# Nanobody swaps against a helix-turn-helix regulator

The nanobody covers a patch where two stretches of the target chain meet, with leucines and aromatic side chains from helices beside a glycine-containing loop and a polar rim. The target is a helix-turn-helix transcriptional regulator from Bacilli, or possibly one domain of it.

Target sequence: MIYQRIKKLADLNEVSIYRVERDSGLSNGAISKWGRTANQTPSSESLKKVADYFGVSVDFLLDSKQKNKVMK

Starting nanobody: EVQLVESGGGLVQAGGSLRLSCVASGITLSGHINAWYRQPPGNERDWVATIARRGIFYADSVKGRFTVSRDNAKNTLYLQMNSLEPEDTATYYCWDQPANIWGQGTLVTVSS

Backbone model:
Amino acid sequence: MIYQRIKKLADLNEVSIYRVERDSGLSNGAISKWGRTANQTPSSESLKKVADYFGVSVDFLLDSKQKNKVMK
Amino acid sequence: EVQLVESGGGLVQAGGSLRLSCVASGITLSGHINAWYRQPPGNERDWVATIARRGIFYADSVKGRFTVSRDNAKNTLYLQMNSLEPEDTATYYCWDQPANIWGQGTLVTVSS
Repeated sequence: MIYQRIKKLADLNEVSIYRVERDSGLSNGAISKWGRTANQTPSSESLKKVADYFGVSVDFLLDSKQKNKVMK
Repeated sequence: EVQLVESGGGLVQAGGSLRLSCVASGITLSGHINAWYRQPPGNERDWVATIARRGIFYADSVKGRFTVSRDNAKNTLYLQMNSLEPEDTATYYCWDQPANIWGQGTLVTVSS
């Protein structure tokens, strides 16, 4: 869920998840883990770092509503 | 050397419109992630809108009323604000990634 949203933002900005992790100040593989295990819940601090990298809000990253987005 | 300068703020009545500009110098905005944030008096800075390499995103509170755009020839980011409400009163800041710099802000006051 959150991984897919971050992956989409990375793709729209033509950057790899690895680049996002490093430039956001996360450990290598942190974001990738969120996509692989059901019990991997990102901390609020980690979400803030990713939101700041993309210039959006944490609420935007967490948006689970099934609405049309301008992301495409 | 590298700076972002916002302008276009002012006093406007509710229901009115303003267009903010953010002129960049020392960097080129094309291909960057640019965003508008705002800080209401006495409150934290809130995200407003983002224009990425591909895609444009808005906070729910401004969606349908605000439009972000970028003119690469003028190296300028814009925020068109329509149907303004008193709750939109804030100092508006532009931001650039990867430079990770902020402008000094432009005050928008919306009177009821």

All structures and binding effects here are computed estimates that only experiments could confirm. Numbering runs sequentially along each chain, with no antibody scheme. Each mutant is compared with the parent sequence, meaning the best design up to that point.

## I33K

What is the predicted verdict on I33K: tighter, looser or the same binding?

Prediction: Much looser. In CDR1 of the parent sequence, Ile33 packs against the target's Asn13 and Phe54. The mutant yields no reliable pose, so its contacts are unknown. A charged lysine probably suits this partly aromatic spot poorly.

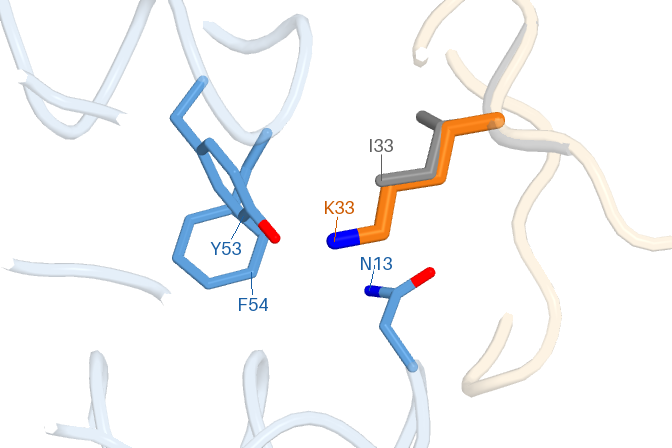
I33K overlaid on the parent's pose near target Asn13, Tyr53 and Phe54, with the old side chain gray, the new one orange and target residues blue. Dashes in these pictures mark polar contacts in a single prediction; the text goes by what most predictions agree on, which may be fewer bonds.

## A35L

How is A35L expected to change the interaction with the target?

Prediction: It would weaken it greatly. The binder's Ala35, in CDR1, only grazes target Gly55, and with leucine the complex cannot be placed confidently. There may be too little room for a larger side chain beside the target loop.

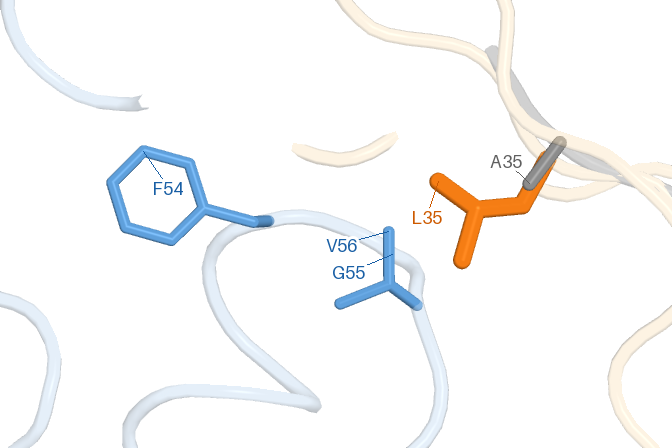
A35L overlaid on the parent's pose, with target Phe54, Gly55 and Val56.

## R54V

My budget only covers mutants predicted to bind better. Does R54V qualify?

Prediction: It doesn't; binding drops sharply. The binder's Arg54, in CDR2, rests against target Leu12, and their backbones share a hydrogen bond. No dependable pose emerges with valine. Valine has the same backbone groups, but branching close to the backbone may distort the loop, and it lacks arginine's reach and charge.

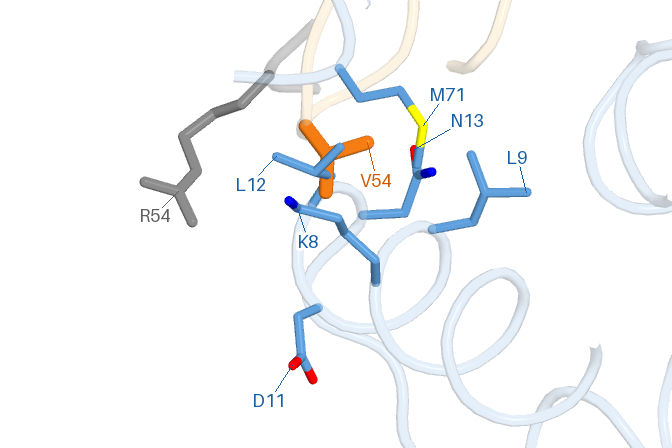
R54V overlaid on the parent's pose, with target residues including Asp11, Leu12 and Asn13.

## S30K+R53K+I56V

Is complex formation predicted to be favoured or disfavoured by S30K+R53K+I56V?

Prediction: Favoured. In CDR2, Lys53 keeps arginine's backbone hydrogen bond to target Asn13 and its packing on Asn13 and Glu14, and adds a salt bridge with Glu14. Binder position 30, in CDR1, makes no lasting contact before or after, while Val56 in CDR2 gives up isoleucine's faint touch on target Met71.

The new charge pair may help, but no swap is tested alone, so none can take the credit. All three enter the parent sequence.

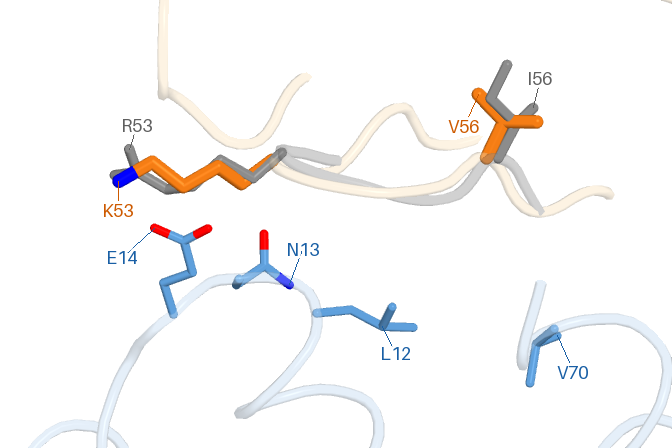
R53K and I56V, with target Leu12, Asn13, Glu14 and Val70.

## Y58H

Should Y58H give tighter, looser or the same modelled binding?

Prediction: About the same. The binder's Tyr58, in CDR2, only brushes target Phe60, and histidine makes no steady contact. So marginal a touch apparently costs little to lose. The parent sequence keeps tyrosine.

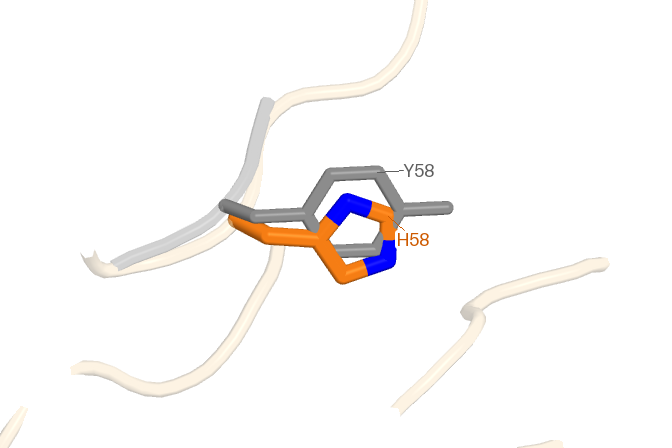
Y58H, with no target residue close enough to be drawn.

## F57V

What is F57V predicted to do to the interaction?

Prediction: It likely wouldn't change it. The binder's Phe57, in CDR2, lies against target Leu9, Leu12 and Phe60. The smaller valine keeps Leu9 and Phe60, while binder Ala52 picks up Leu12.

Binder Lys53 trades its hydrogen bond to Asn13 and salt bridge with Glu14 for a backbone bond with Leu12, and binder Arg54 gains packing on Glu14. These shifts seem to cancel, and Phe57 stays.

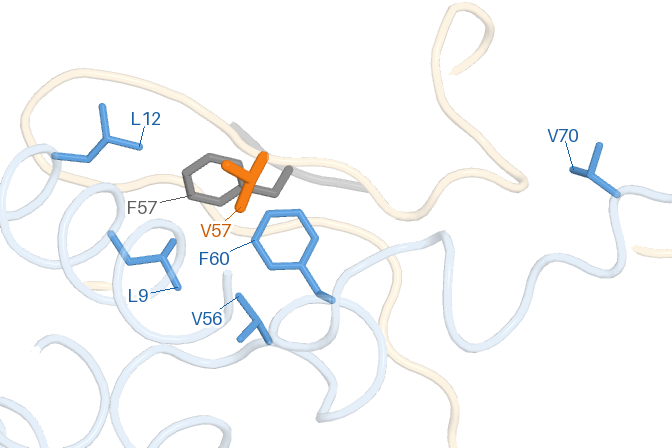
F57V, with target residues including Leu9, Leu12 and Phe60.

## A52F

If I can only pay for predicted gains in binding, does A52F qualify?

Prediction: It qualifies; binding goes up. The binder's Ala52, in CDR2, hardly reaches target Asn13, whereas phenylalanine packs against target Leu9, Leu12 and Phe54. The ring plausibly fills a hydrophobic space that alanine leaves open. Phe52 joins the parent sequence.

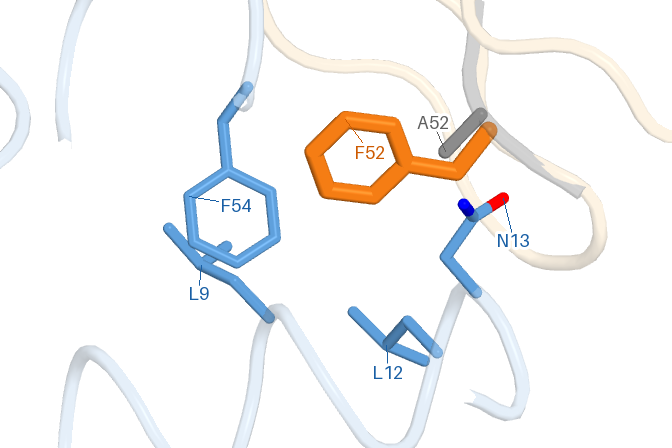
A52F, with target Leu9, Leu12, Asn13 and Phe54.

## K53H+F57Y+Q97F

Does K53H+F57Y+Q97F favour or disfavour the computed complex?

Prediction: It strongly disfavours it. In the parent sequence, Lys53 engages target Asn13 and Glu14, Phe57 covers the target's two leucines and Phe60, and Gln97 in CDR3 leans on target Tyr53. The mutant has no trustworthy pose. Lost charge, a hydroxyl among nonpolar residues or a bulky new ring could each be responsible.

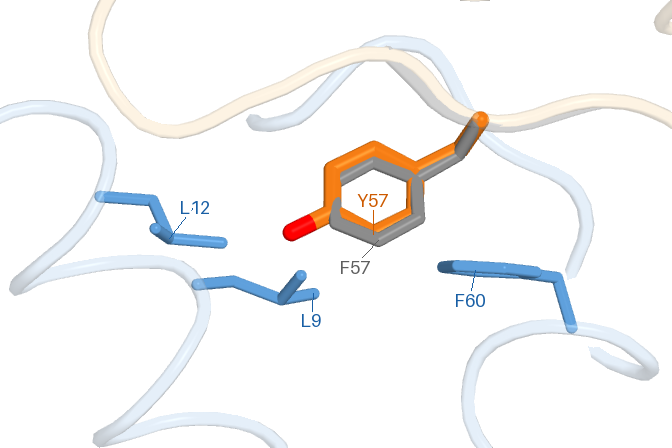
F57Y overlaid on the parent's pose, with target Leu9, Leu12 and Phe60.

## F57N

What is the predicted verdict on F57N: tighter, looser or unchanged?

Prediction: Looser. Asparagine keeps target Phe60 but loses both Leu9 and Leu12, probably because a short polar amide suits these nonpolar side chains poorly. The binder's Lys53 also loses its salt bridge. A new hydrogen bond from framework Tyr37 to the backbone of target Gly55, and packing of binder Arg54 on Glu14, do not appear to compensate.

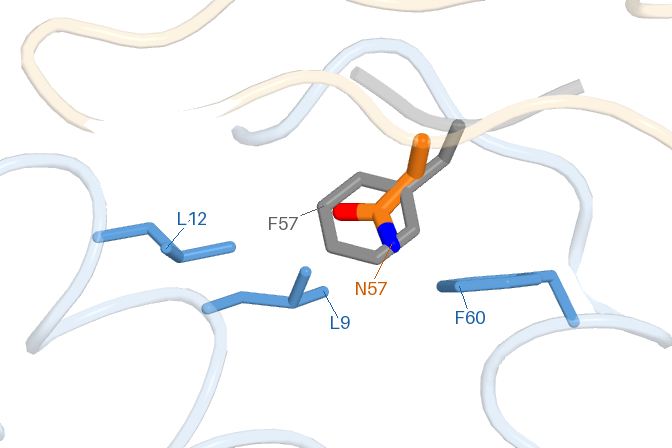
F57N, with target Leu9, Leu12 and Phe60.

## T50I+F52L+F57L

How would T50I+F52L+F57L alter the modelled interaction?

Prediction: It would weaken it. In CDR2, Ile50 packs on target Gly55 and Val56 but lacks the hydroxyl with which threonine bonds to the Gly55 backbone. Binder Leu52 touches target Leu12 and Asn13 while losing Leu9 and Phe54, and binder Leu57 keeps Leu9 and Phe60 but loses Leu12.

Framework Trp47 loses its bond to target Gly55 as Tyr37 gains one. The binder's Lys53 loses its salt bridge with Glu14, and its Arg54 now packs there. Poorer hydrogen bonding and packing may both contribute, but the swaps cannot be judged separately.

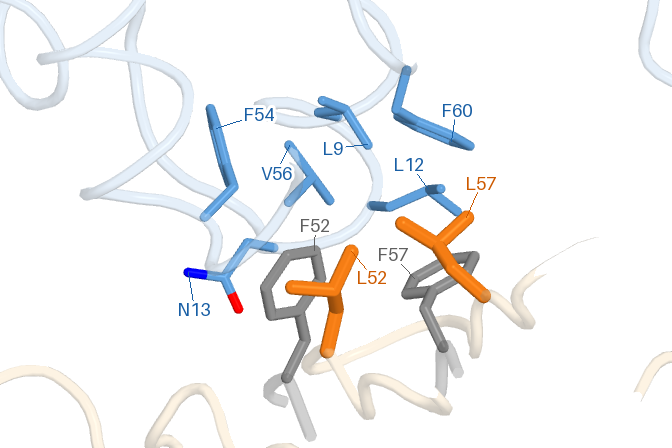
F52L and F57L, with target residues including Leu9, Leu12, Phe54 and Phe60.

## Q97R

With funds only for mutants expected to bind better, does Q97R make the cut?

Prediction: It doesn't; binding is essentially flat. Arginine at this CDR3 position keeps glutamine's packing on target Tyr53 and adds a hydrogen bond to its backbone. The contacts do not explain why that brings no gain. Gln97 remains.

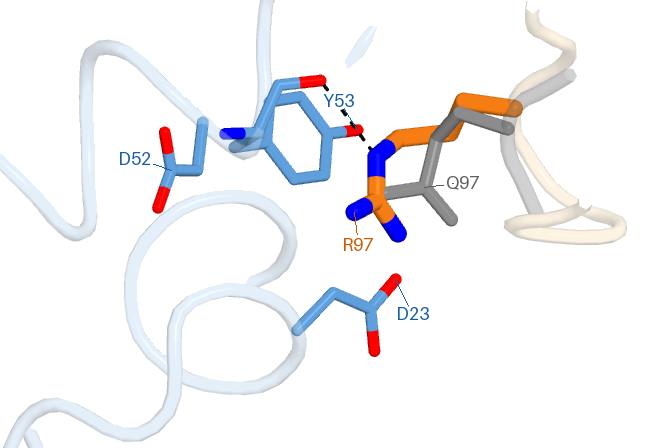
Q97R, with target Asp23, Asp52 and Tyr53.

## T50A+R54I+F57W

Is T50A+R54I+F57W predicted to favour or disfavour complex formation?

Prediction: It heavily disfavours it, leaving no credible pose. Alanine removes the binder's Thr50 hydroxyl, which bonds to target Gly55, and tryptophan puts a larger ring by Leu9, Leu12 and Phe60. Isoleucine replaces the binder's Arg54, which in this parent sequence bonds to the backbones of target Asp11 and Leu12 and forms a salt bridge with Glu14. The result echoes R54V, though any of the three swaps could contribute.

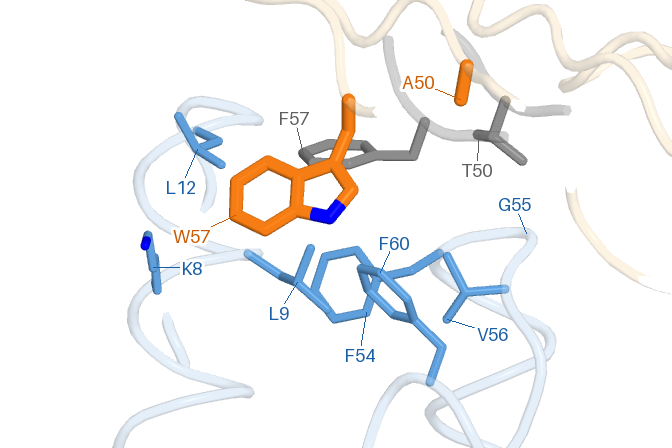
F57W and T50A overlaid on the parent's pose, with target residues including Leu9, Leu12, Gly55 and Phe60.

## I33N

Is binding with I33N computed to be tighter, looser or the same?

Prediction: Far looser. Asparagine forms a hydrogen bond to target Asn13 but gives up isoleucine's packing on Asn13 and Phe54. The binder's Lys53 also loses its backbone bond to Asn13. Together with I33K, this suggests that the site needs nonpolar packing more than a polar partner.

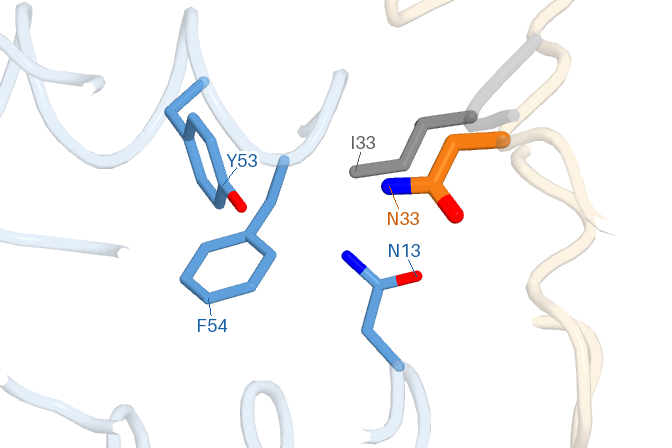
I33N, with target Asn13, Tyr53 and Phe54.

## F57W

How is F57W on its own expected to affect the interaction?

Prediction: It would weaken it. Tryptophan still packs on target Leu12 and Phe60 but loses Leu9, as asparagine does. Being hydrophobic is apparently not enough, and the larger ring may fit badly beside binder Phe52.

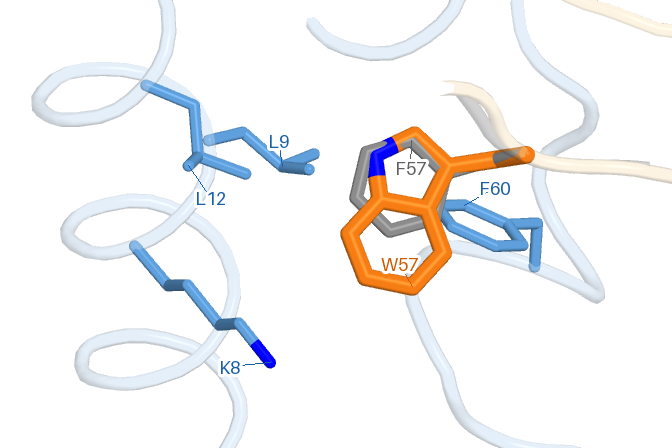
F57W, with target Lys8, Leu9, Leu12 and Phe60.

## F57V with Phe52 present

My budget requires a predicted improvement. Does F57V qualify now that the binder carries Phe52?

Prediction: It qualifies; binding rises. Valine again keeps target Leu9 and Phe60 and releases Leu12. Framework Tyr37 gains a bond to the backbone of target Gly55, binder Arg54 packs on Glu14, and binder Lys53 loses its salt bridge. Those same shifts accompany F57N, so they are unlikely to explain the gain by themselves.

This swap is neutral beside Ala52, which makes Phe52 the relevant difference. With that ring already covering Leu12, a compact nonpolar neighbour may fit better than a second ring. Val57 enters the parent sequence.

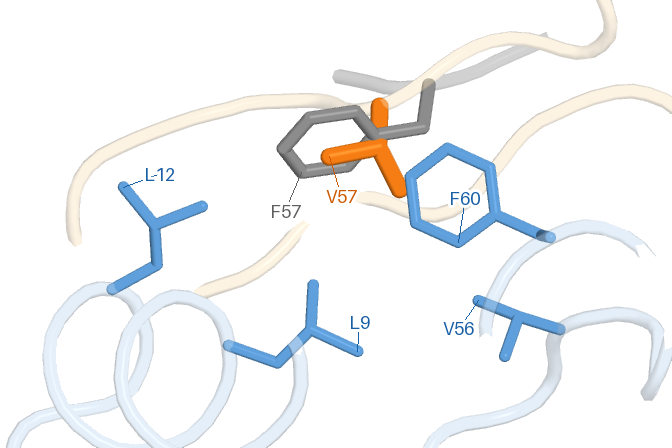
F57V, with target Leu9, Leu12, Val56 and Phe60.

## G55F

Is the modelled complex favoured or disfavoured by G55F?

Prediction: Strongly disfavoured. The binder's Gly55, in CDR2, only skims target Leu12, and phenylalanine packs against it. However, binder Arg54 loses its backbone bond with Leu12, and binder Lys53 loses its bond and packing with Asn13, despite regaining the Glu14 salt bridge. Glycine probably permits a loop shape that those backbone bonds need, and it is retained.

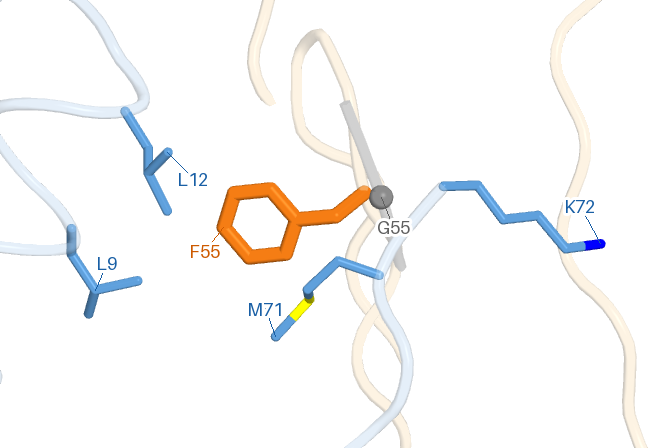
G55F, with the parent overlaid on the mutant's pose, near target Leu9, Leu12, Met71 and Lys72.

## What the target wants from a binder

The best design carries S30K+A52F+R53K+I56V+F57V. It has a confidently modelled interface and is predicted to bind far better than the starting nanobody.

Its sequence: EVQLVESGGGLVQAGGSLRLSCVASGITLKGHINAWYRQPPGNERDWVATIFKRGVVYADSVKGRFTVSRDNAKNTLYLQMNSLEPEDTATYYCWDQPANIWGQGTLVTVSS

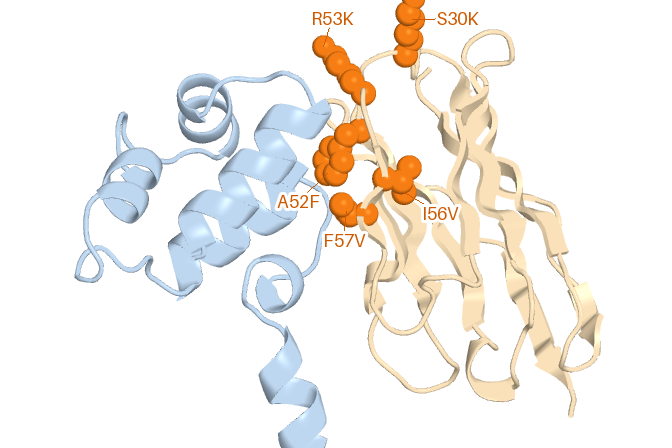
The whole final complex, with the target pale blue, the binder pale orange and side chains that differ from the start as orange spheres.

The predictions favour complementary nonpolar side chains over the target's Leu9, Leu12, Phe54 and Phe60. On the binder, that means isoleucine at 33 and phenylalanine at 52, paired with a compact valine at 57 that still reaches Leu9.

Backbone hydrogen bonds frame this packing. The binder's Tyr37, Trp47 and Thr50 all bond to target Gly55, with Trp95 packed alongside, though none of these is swapped alone. The binder's Lys53, Arg54 and Gly55 form the stretch that meets target Leu12, Asn13 and Glu14, where keeping the backbone bonds seems to matter more than a salt bridge from Lys53. Binder positions 58 and 97 each tolerate the one swap tested alone.

The predictions argue against lysine or asparagine at binder position 33, added bulk at 35 or 55, valine in place of Arg54, and asparagine or tryptophan at 57.